# Side chain by side chain: a minibinder for a DUF4160 protein

The target is a bacterial DUF4160 domain-containing protein. Its binding site combines a strand and the following loop with a neighboring helical surface, and offers a mixture of hydrophobic and charged side chains.

Target sequence: MPTVLRFRGYRFHFYSDEGTEPPHIHIRCAEGECKFWLDPIALANNRGIPPHQVRVIERLVFAHQDLLWEKFNEFRHD

Starting binder, 82 residues: GGEEREERELNSLILSALEMIGLAIRVMRRLGMRRALRRARRMMERAEAAVEGPSEEVRRLFRRFKREAERMIRDALREASR

This is the structural model for those sequences.
């Protein structure tokens, strides 16, 4: 599964077998894992990440939204 | 102590710089400025590659990234308002 972005303890990536879901990104850190939708940007689920860190992740998703959208489309192929 | 405060300040700087670059990208895209958009995207790539470096180097680079992104936005909005 390709890593799209790293930010000081956070790893943003896709899973290769999520064929039909809407645009999204997974984030892994030491505390756990979460998933964000990209259209619109919203938390989809969270397993173990404290609220203040989820807010940091949301800011990173928003800041990188054009990149994440582009990489999602490249990953899925038209 | 001091290490914790410095780490929080560094992370805040990195995040604010990435947010500013992201804003530059969105502005360039909305304004249809394809050359400037490519430059802003390359800056984001450089920032992402630099985030894992030594703290003093990261601090210097991200202050520069932030200032440059701000300048790019200002220049774009000035050109668009002609």
């Amino acid at each position: 599964m390709p890593t799209v972005l790293r930010f000081r303890g956070y790893r943003f990536h896709f899973y290769s077998d999520e064929g039909t879901e809407p645009p999204h990104i997974h984030i892994r850190c030491a505390e756990g894992e979460c998933k964000f939708w990209l259209d619109p940007i919203a938390l989809a689920n969270n397993r173990g990440i404290p609220p203040h860190q989820v807010r940091v992740i949301e800011r990173l998703v928003f800041a990188h939204q054009d990149l994440l959208w582009e990489k999602f489309n490249e990953f899925r192929h038209d | 102590g001091g290490e914790e405060r410095e780490e929080r300040e560094l992370n805040s700087l990195i995040l604010s710089a990435l947010e500013m670059i992201g804003l530059a990208i969105r502005v360039m895209r909305r304004l249809g400025m394809r050359r400037a958009l490519r430059r802003a995207r390359r800056m984001m790539e450089r920032a992402e590659a630099a985030v894992e470096g030594p703290s003093e180097e990261v601090r210097r680079l991200f202050r520069r990234f932030k200032r440059e992104a701000e300048r790019m936005i200002r220049d774009a909005l000035r050109e668009a308002s002609r």

On the target, the strand carries L5, R6 and F7, the loop carries R8 and G9, and the helical part runs from V56 to L67. The binder meets this site with its first two helices. All structures and binding changes described here come from computation, and none has been observed in an experiment. Each mutant is made from the best design so far, called the baseline, and is compared with it.

## 1. R41→N

Replacing R41 with asparagine in the binder's second helix is predicted to weaken binding. The arginine only grazes target E70, and the mutant cannot be placed reliably on the target. Losing a positive charge near that glutamate may matter, but so light a contact explains little. The starting design remains the baseline.

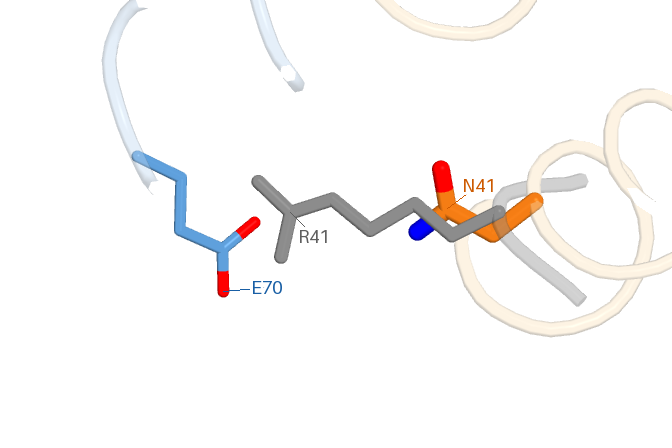
R41→N beside target E70, with the old side chain in gray, the new one in orange and target residues in blue. These views use one predicted model apiece and draw its polar contacts as dashes; the text counts only contacts that most of the models share.

## 2. E19→Q and E48→F

With both E19→Q and E48→F, the design is a poorer predicted binder. In the baseline, binder E19 forms a salt bridge with target R59, while binder E48 rests against target L5 and H64 and hydrogen-bonds to the histidine. The mutant has no dependable bound model. Glutamine lacks the charge for the bridge, and phenylalanine cannot make the hydrogen bond, so either could be responsible. Neither is kept.

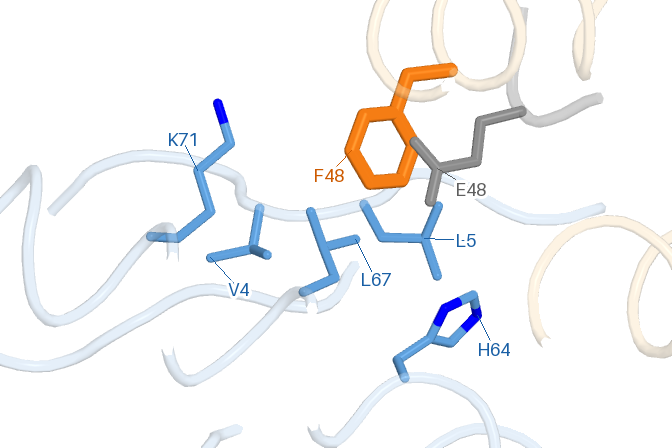
E48→F among target V4, L5, H64, L67 and K71.

## 3. I14→D

I14→D, in the binder's first helix, is expected to hurt. The isoleucine lies against target F7 and R8, and where the aspartate would sit is uncertain. Although an acid might seem a good partner for arginine, the result suggests that hydrophobic cover for the aromatic ring matters more here. Isoleucine stays.

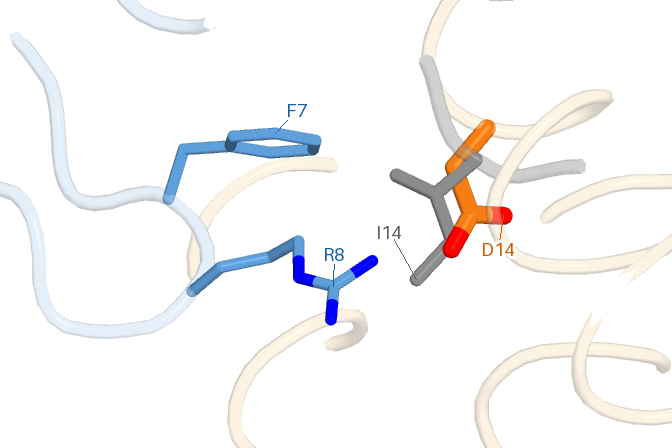
I14→D next to target F7 and R8.

## 4. E19→M

The first-helix replacement E19→M is predicted to destabilize the complex. Binder E19 pairs with the positive charge of target R59. Methionine is similarly long and flexible but neutral, so the missing salt bridge is the likely cause, although the mutant's own contacts are unresolved. The baseline is unchanged.

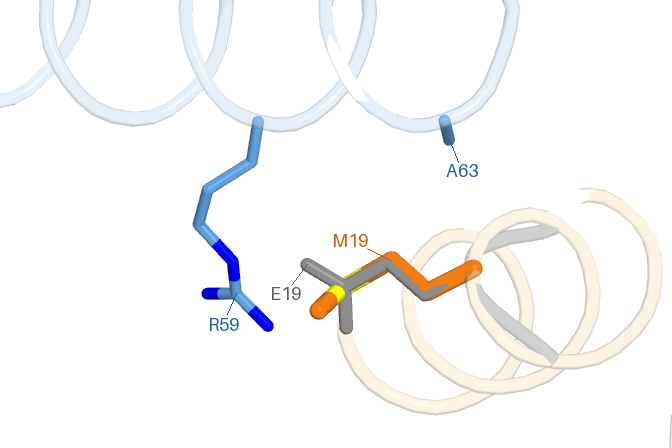
E19→M overlaid on the baseline pose, with target R59 and A63.

## 5. S12→E

The first-helix replacement S12→E is predicted to strengthen binding. The serine has no consistent contact with the target, whereas the longer, negatively charged glutamate reaches target R59 and forms a salt bridge. That arginine now has an acidic partner in binder E12 as well as E19, which plausibly accounts for the gain. Elsewhere, binder R29 loses its close packing with target D66 but keeps their salt bridge. This mutant becomes the baseline.

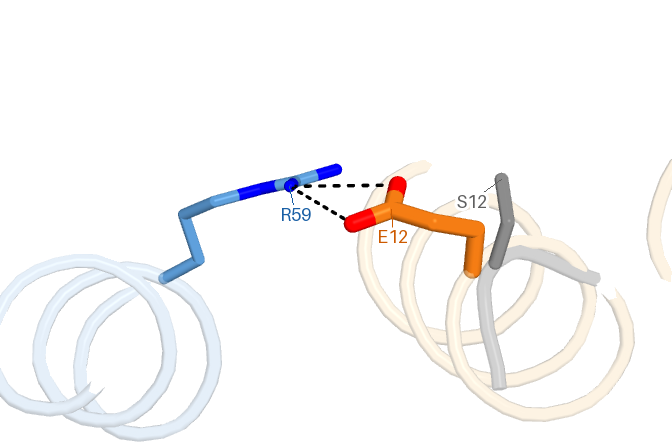
S12→E and target R59.

## 6. L18→K

L18→K is predicted to be highly damaging. The leucine, midway along the binder's first helix, sits against target F7 and H64, between the strand and the helical surface. With lysine, no trustworthy complex emerges. A likely reason is the cost of taking a charged group out of water and into a largely nonpolar setting. Leucine is retained.

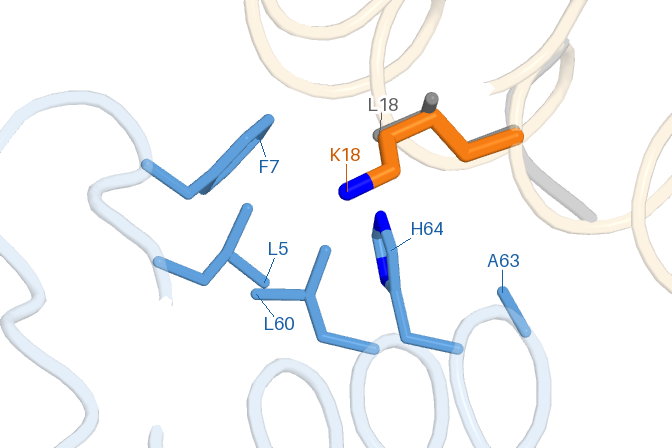
L18→K overlaid on the baseline pose, among target L5, F7, L60, A63 and H64.

## 7. L18→D

Putting the opposite charge at the same position, L18→D, makes a much poorer predicted binder. Aspartate is too short and polar to imitate leucine's contact with target F7 and H64, and the bound arrangement is again uncertain. Since both charges fare badly, the position appears to need a hydrophobic side chain. The baseline stands.

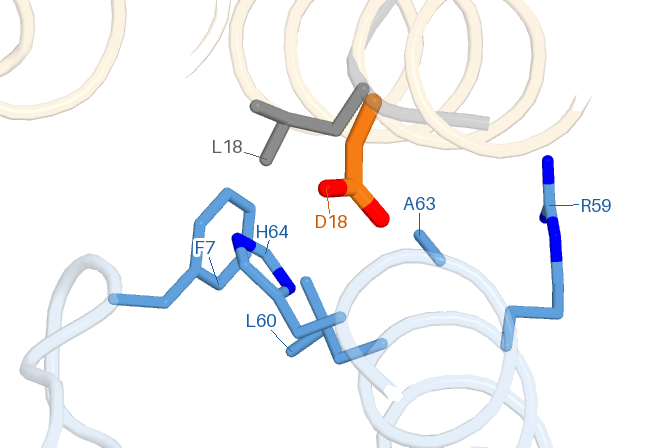
L18→D overlaid on the baseline pose, among target F7, R59, L60, A63 and H64.

## 8. G22→Q

G22→Q is predicted to weaken binding sharply. This glycine in the binder's first helix just brushes target A63, and the mutant has no well-defined position on the target. Having no side chain, glycine lets helices approach closely, so a faint contact need not mean ample space. Glutamine is probably too bulky, and it is not carried forward.

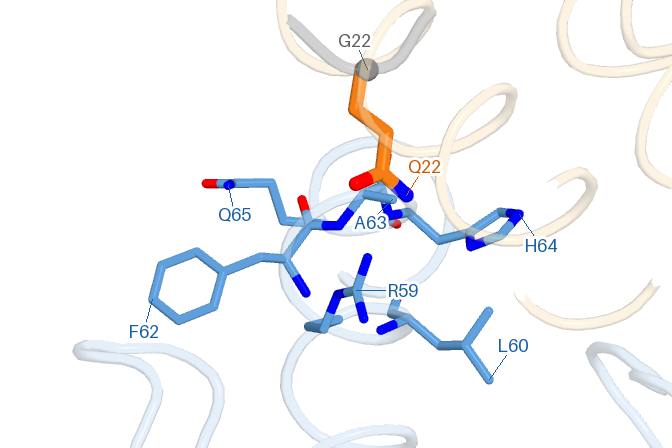
G22→Q overlaid on the baseline pose, facing target R59, L60 and F62 through Q65.

## 9. R29→L and E52→Y

Together, R29→L and E52→Y are expected to hurt considerably. Binder R29, in the first helix, makes a salt bridge with target D66, and binder E52, in a loop, hydrogen-bonds to the backbone of target R8. Leucine cannot keep the bridge, and tyrosine may disturb the loop contact. The new contacts are unclear and the two effects cannot be separated. Both replacements are dropped.

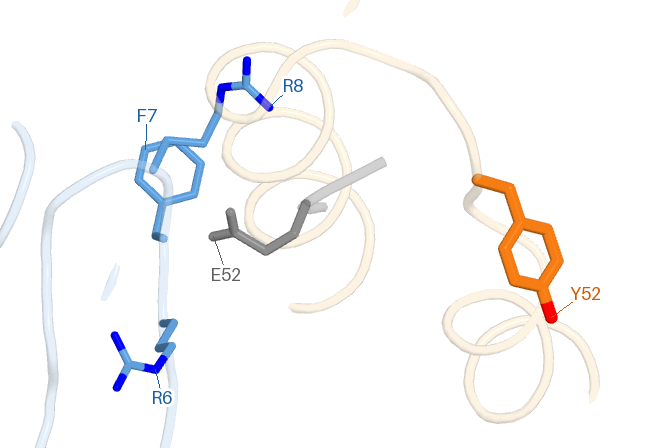
E52→Y overlaid on the baseline pose, near target R6, F7 and R8.

## 10. E19→I and E52→A

Combining E19→I with E52→A is predicted to destabilize the complex greatly. In the baseline, binder E19 lies along target R59 and pairs with its charge, while binder E52 bonds to the backbone of target R8. The mutant gives no reliable bound structure. Losing the charge at position 19 probably contributes, as with methionine, but the share due to alanine is unknown. Both glutamates stay.

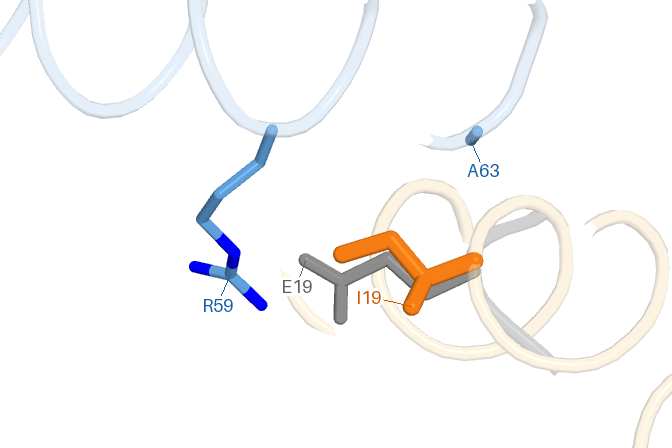
E19→I overlaid on the baseline pose, with target R59 and A63.

## 11. E48→D

E48→D, in the binder's second helix, yields a much better predicted binder. Like the glutamate, the aspartate touches target L5 and H64 and hydrogen-bonds to the histidine. Meanwhile, a baseline salt bridge between binder R41 and target E70 disappears, so the contacts alone do not explain the gain. Aspartate is shorter by a methylene group, and may make the same interactions with less strain or less loss of flexibility. D48 joins E12 in the new baseline.

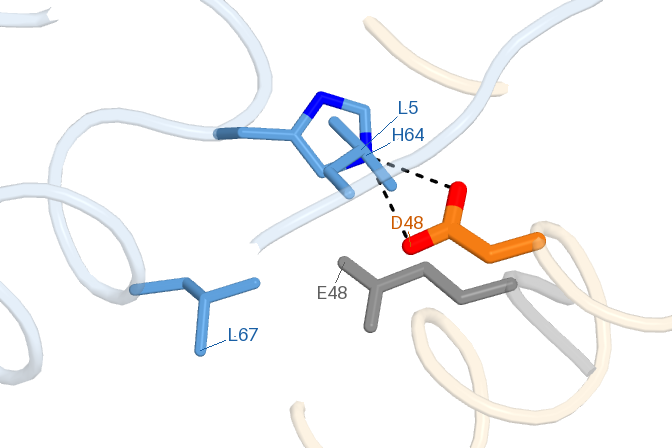
E48→D beside target L5, H64 and L67.

## 12. L15→Y and L18→M

A large loss of binding strength is predicted for the first-helix pair L15→Y and L18→M. Binder L15 contacts target V56, R59 and L60, and tyrosine keeps V56 and L60 but loses R59. At binder position 18, methionine retains target F7 and adds H64, while binder D48 stops packing against that histidine. The bulky ring or the longer methionine may unsettle the fit, but neither is tested alone. Both leucines remain in the baseline.

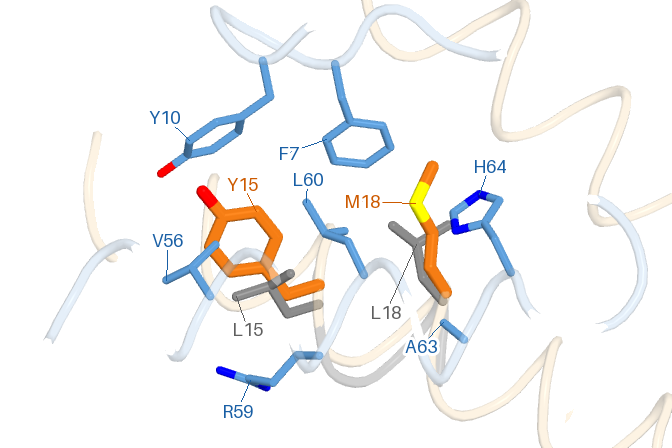
L15→Y and L18→M with target F7, Y10, V56, R59, L60, A63 and H64.

## 13. E19→N

E19→N is predicted to be damaging. The glutamate's packing and salt bridge with target R59 give way to only glancing contact with target R59 and A63. Asparagine is both shorter and neutral, and the result agrees with the other replacements here in suggesting that the position needs a negative charge within reach of the arginine. E19 is kept.

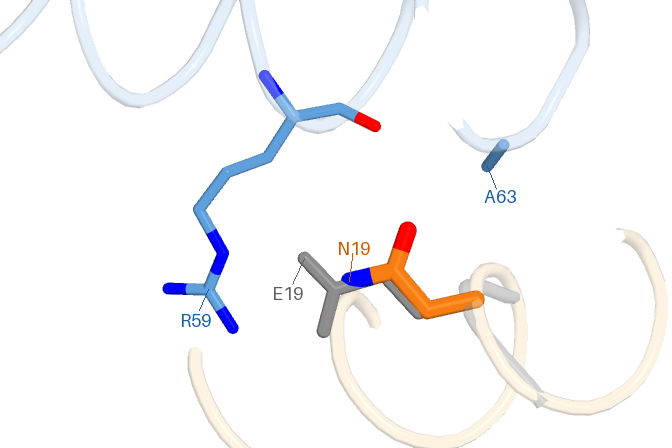
E19→N near target R59 and A63.

## 14. G22→T

Threonine in place of binder G22 is expected to hurt badly. Glycine makes only marginal contact with target A63, and the mutant's placement is unresolved. Threonine is smaller than glutamine, but it branches right next to the backbone, where it could crowd the target, and it is not a strong helix former. The baseline does not change.

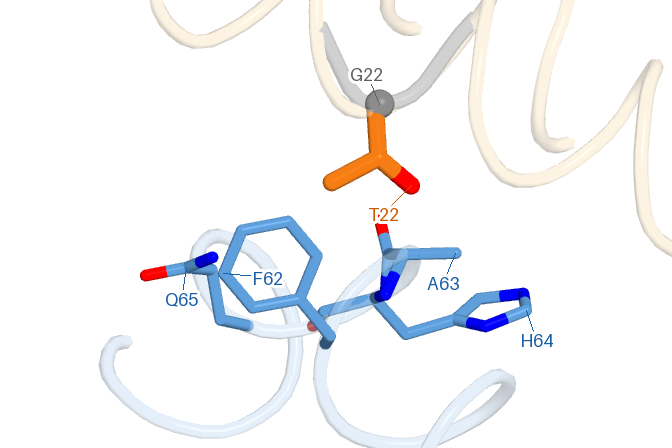
G22→T overlaid on the baseline pose, facing target F62, A63, H64 and Q65.

## 15. D48→N

D48→N is predicted to be tolerated, leaving binding about the same. Asparagine preserves the aspartate's contacts with target L5 and H64, including the hydrogen bond to the histidine. The two side chains are nearly identical in shape, which suggests that size and hydrogen bonding matter more here than charge. With no clear gain, D48 stays.

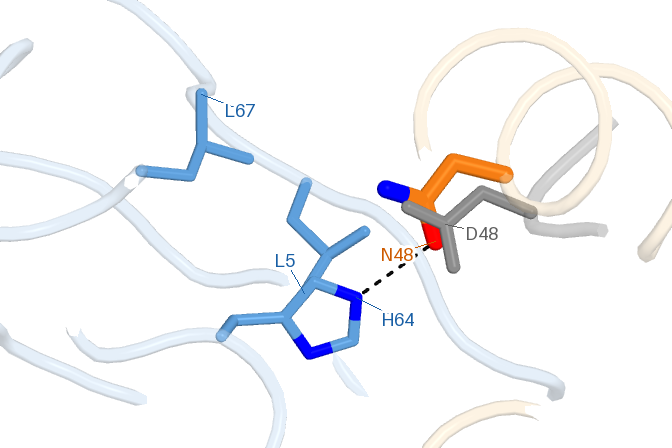
D48→N beside target L5, H64 and L67.

## 16. M44→L

M44→L, in the binder's second helix, is predicted to destabilize the complex severely. Methionine leans on target H64, whereas the leucine mutant yields no convincing bound arrangement. Both residues are hydrophobic, so shape is the likelier issue: branched leucine may not reach where a slender, flexible methionine does. The replacement is set aside.

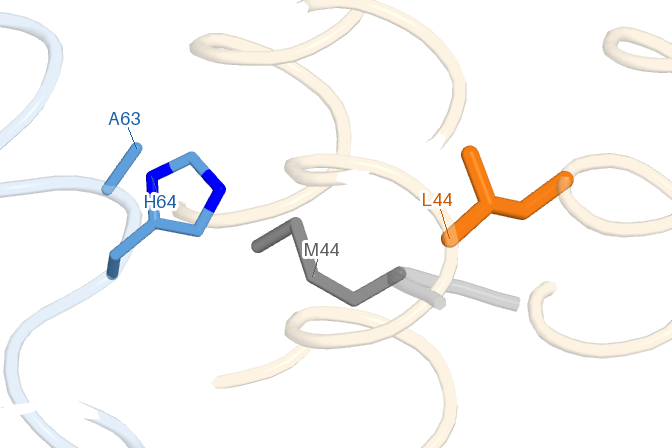
M44→L overlaid on the baseline pose, with target A63 and H64.

## 17. D48→I

The D48→I mutant is a far poorer predicted binder. Isoleucine still touches target L5 and H64, but the hydrogen bond to the histidine is gone, and binder E19 also loses its packing against target R59. Set beside the asparagine result, this points to the hydrogen bond as important, although isoleucine's branched shape may contribute too. Aspartate is retained.

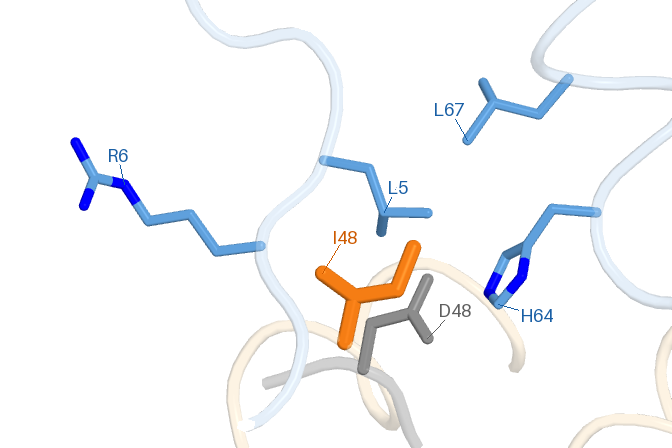
D48→I among target L5, R6, H64 and L67.

## 18. L15→I and G22→A

Made together in the first helix, L15→I and G22→A are predicted to be advantageous. Isoleucine keeps leucine's contacts with target V56 and R59 and trades target L60 for F7. Alanine settles against target A63, which glycine hardly reaches. Some packing is lost elsewhere: binder E19 with target R59, binder I25 with target D66, and binder R26 with target Q65.

Alanine favors helices, and its methyl group may fill a gap too tight for glutamine or threonine. Still, the gain could come from either replacement or both. The pair is carried into the baseline.

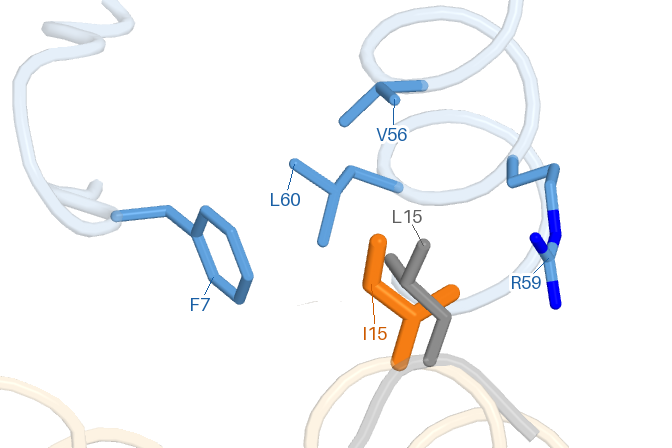
L15→I with target F7, V56, R59 and L60.

## 19. V51→Y

V51→Y is predicted to weaken binding substantially. The valine, at the end of the binder's second helix, nestles against target F7 and R8, and its backbone hydrogen-bonds to that arginine. How the mutant would bind is unclear, but the much larger ring could push the chains apart and disrupt both kinds of contact. Valine stays.

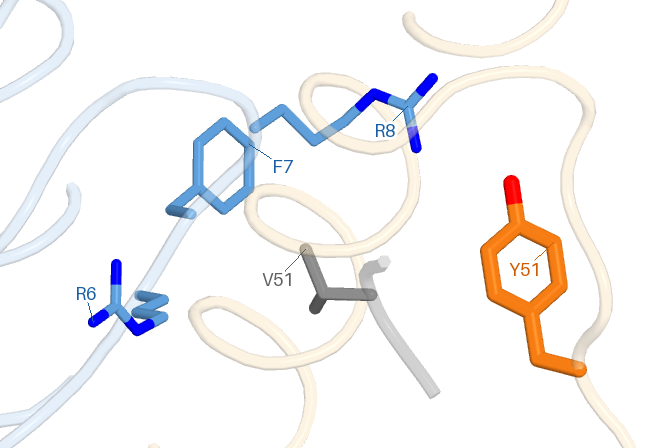
V51→Y overlaid on the baseline pose, near target R6, F7 and R8.

## What this target wants from a binder

The best design overall is mutant 18, which carries S12→E, L15→I, G22→A and E48→D. It is a far better predicted binder than the starting design, and its interface is modelled with confidence.

Final sequence: GGEEREERELNELIISALEMIALAIRVMRRLGMRRALRRARRMMERADAAVEGPSEEVRRLFRRFKREAERMIRDALREASR

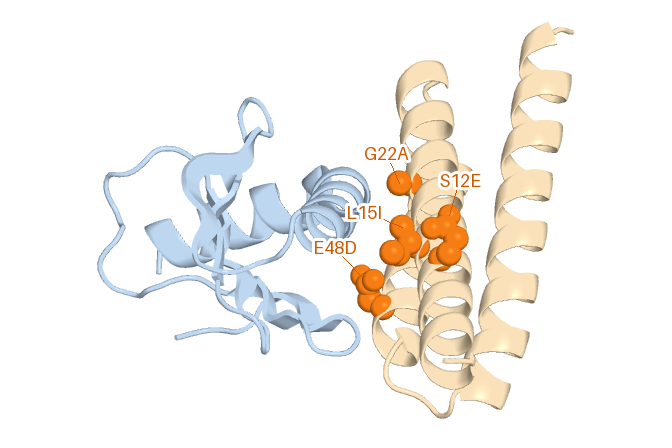
The final complex, with the target in pale blue, the binder in pale orange and the side chains that differ from the start as orange spheres.

The predictions favor a hydrophobic center around target F7, supplied by binder I14, I15, L18 and V51, with binder M44 against target H64. Binder position 22, opposite target A63, should stay very small; alanine does best there, though it is tested only alongside I15. Binder position 48 suits a short polar side chain that hydrogen-bonds to target H64, with aspartate and asparagine about equal.

Around that center, the predictions favor complementary charges, most clearly binder E12 and E19 paired with target R59. In the final model, binder E7, N11 and E52 also engage target R8, and binder R29 pairs with target D66, although no mutant isolates their contributions.

On the binder, the predictions argue against an acid at 14, either charge at 18, a neutral residue at 19, anything larger than alanine at 22, asparagine at 41, a nonpolar residue at 48 and a bulky ring at 51. Even leucine for methionine at 44 is expected to be costly, so a side chain here seems to need the shape that suits its position as well as the chemistry.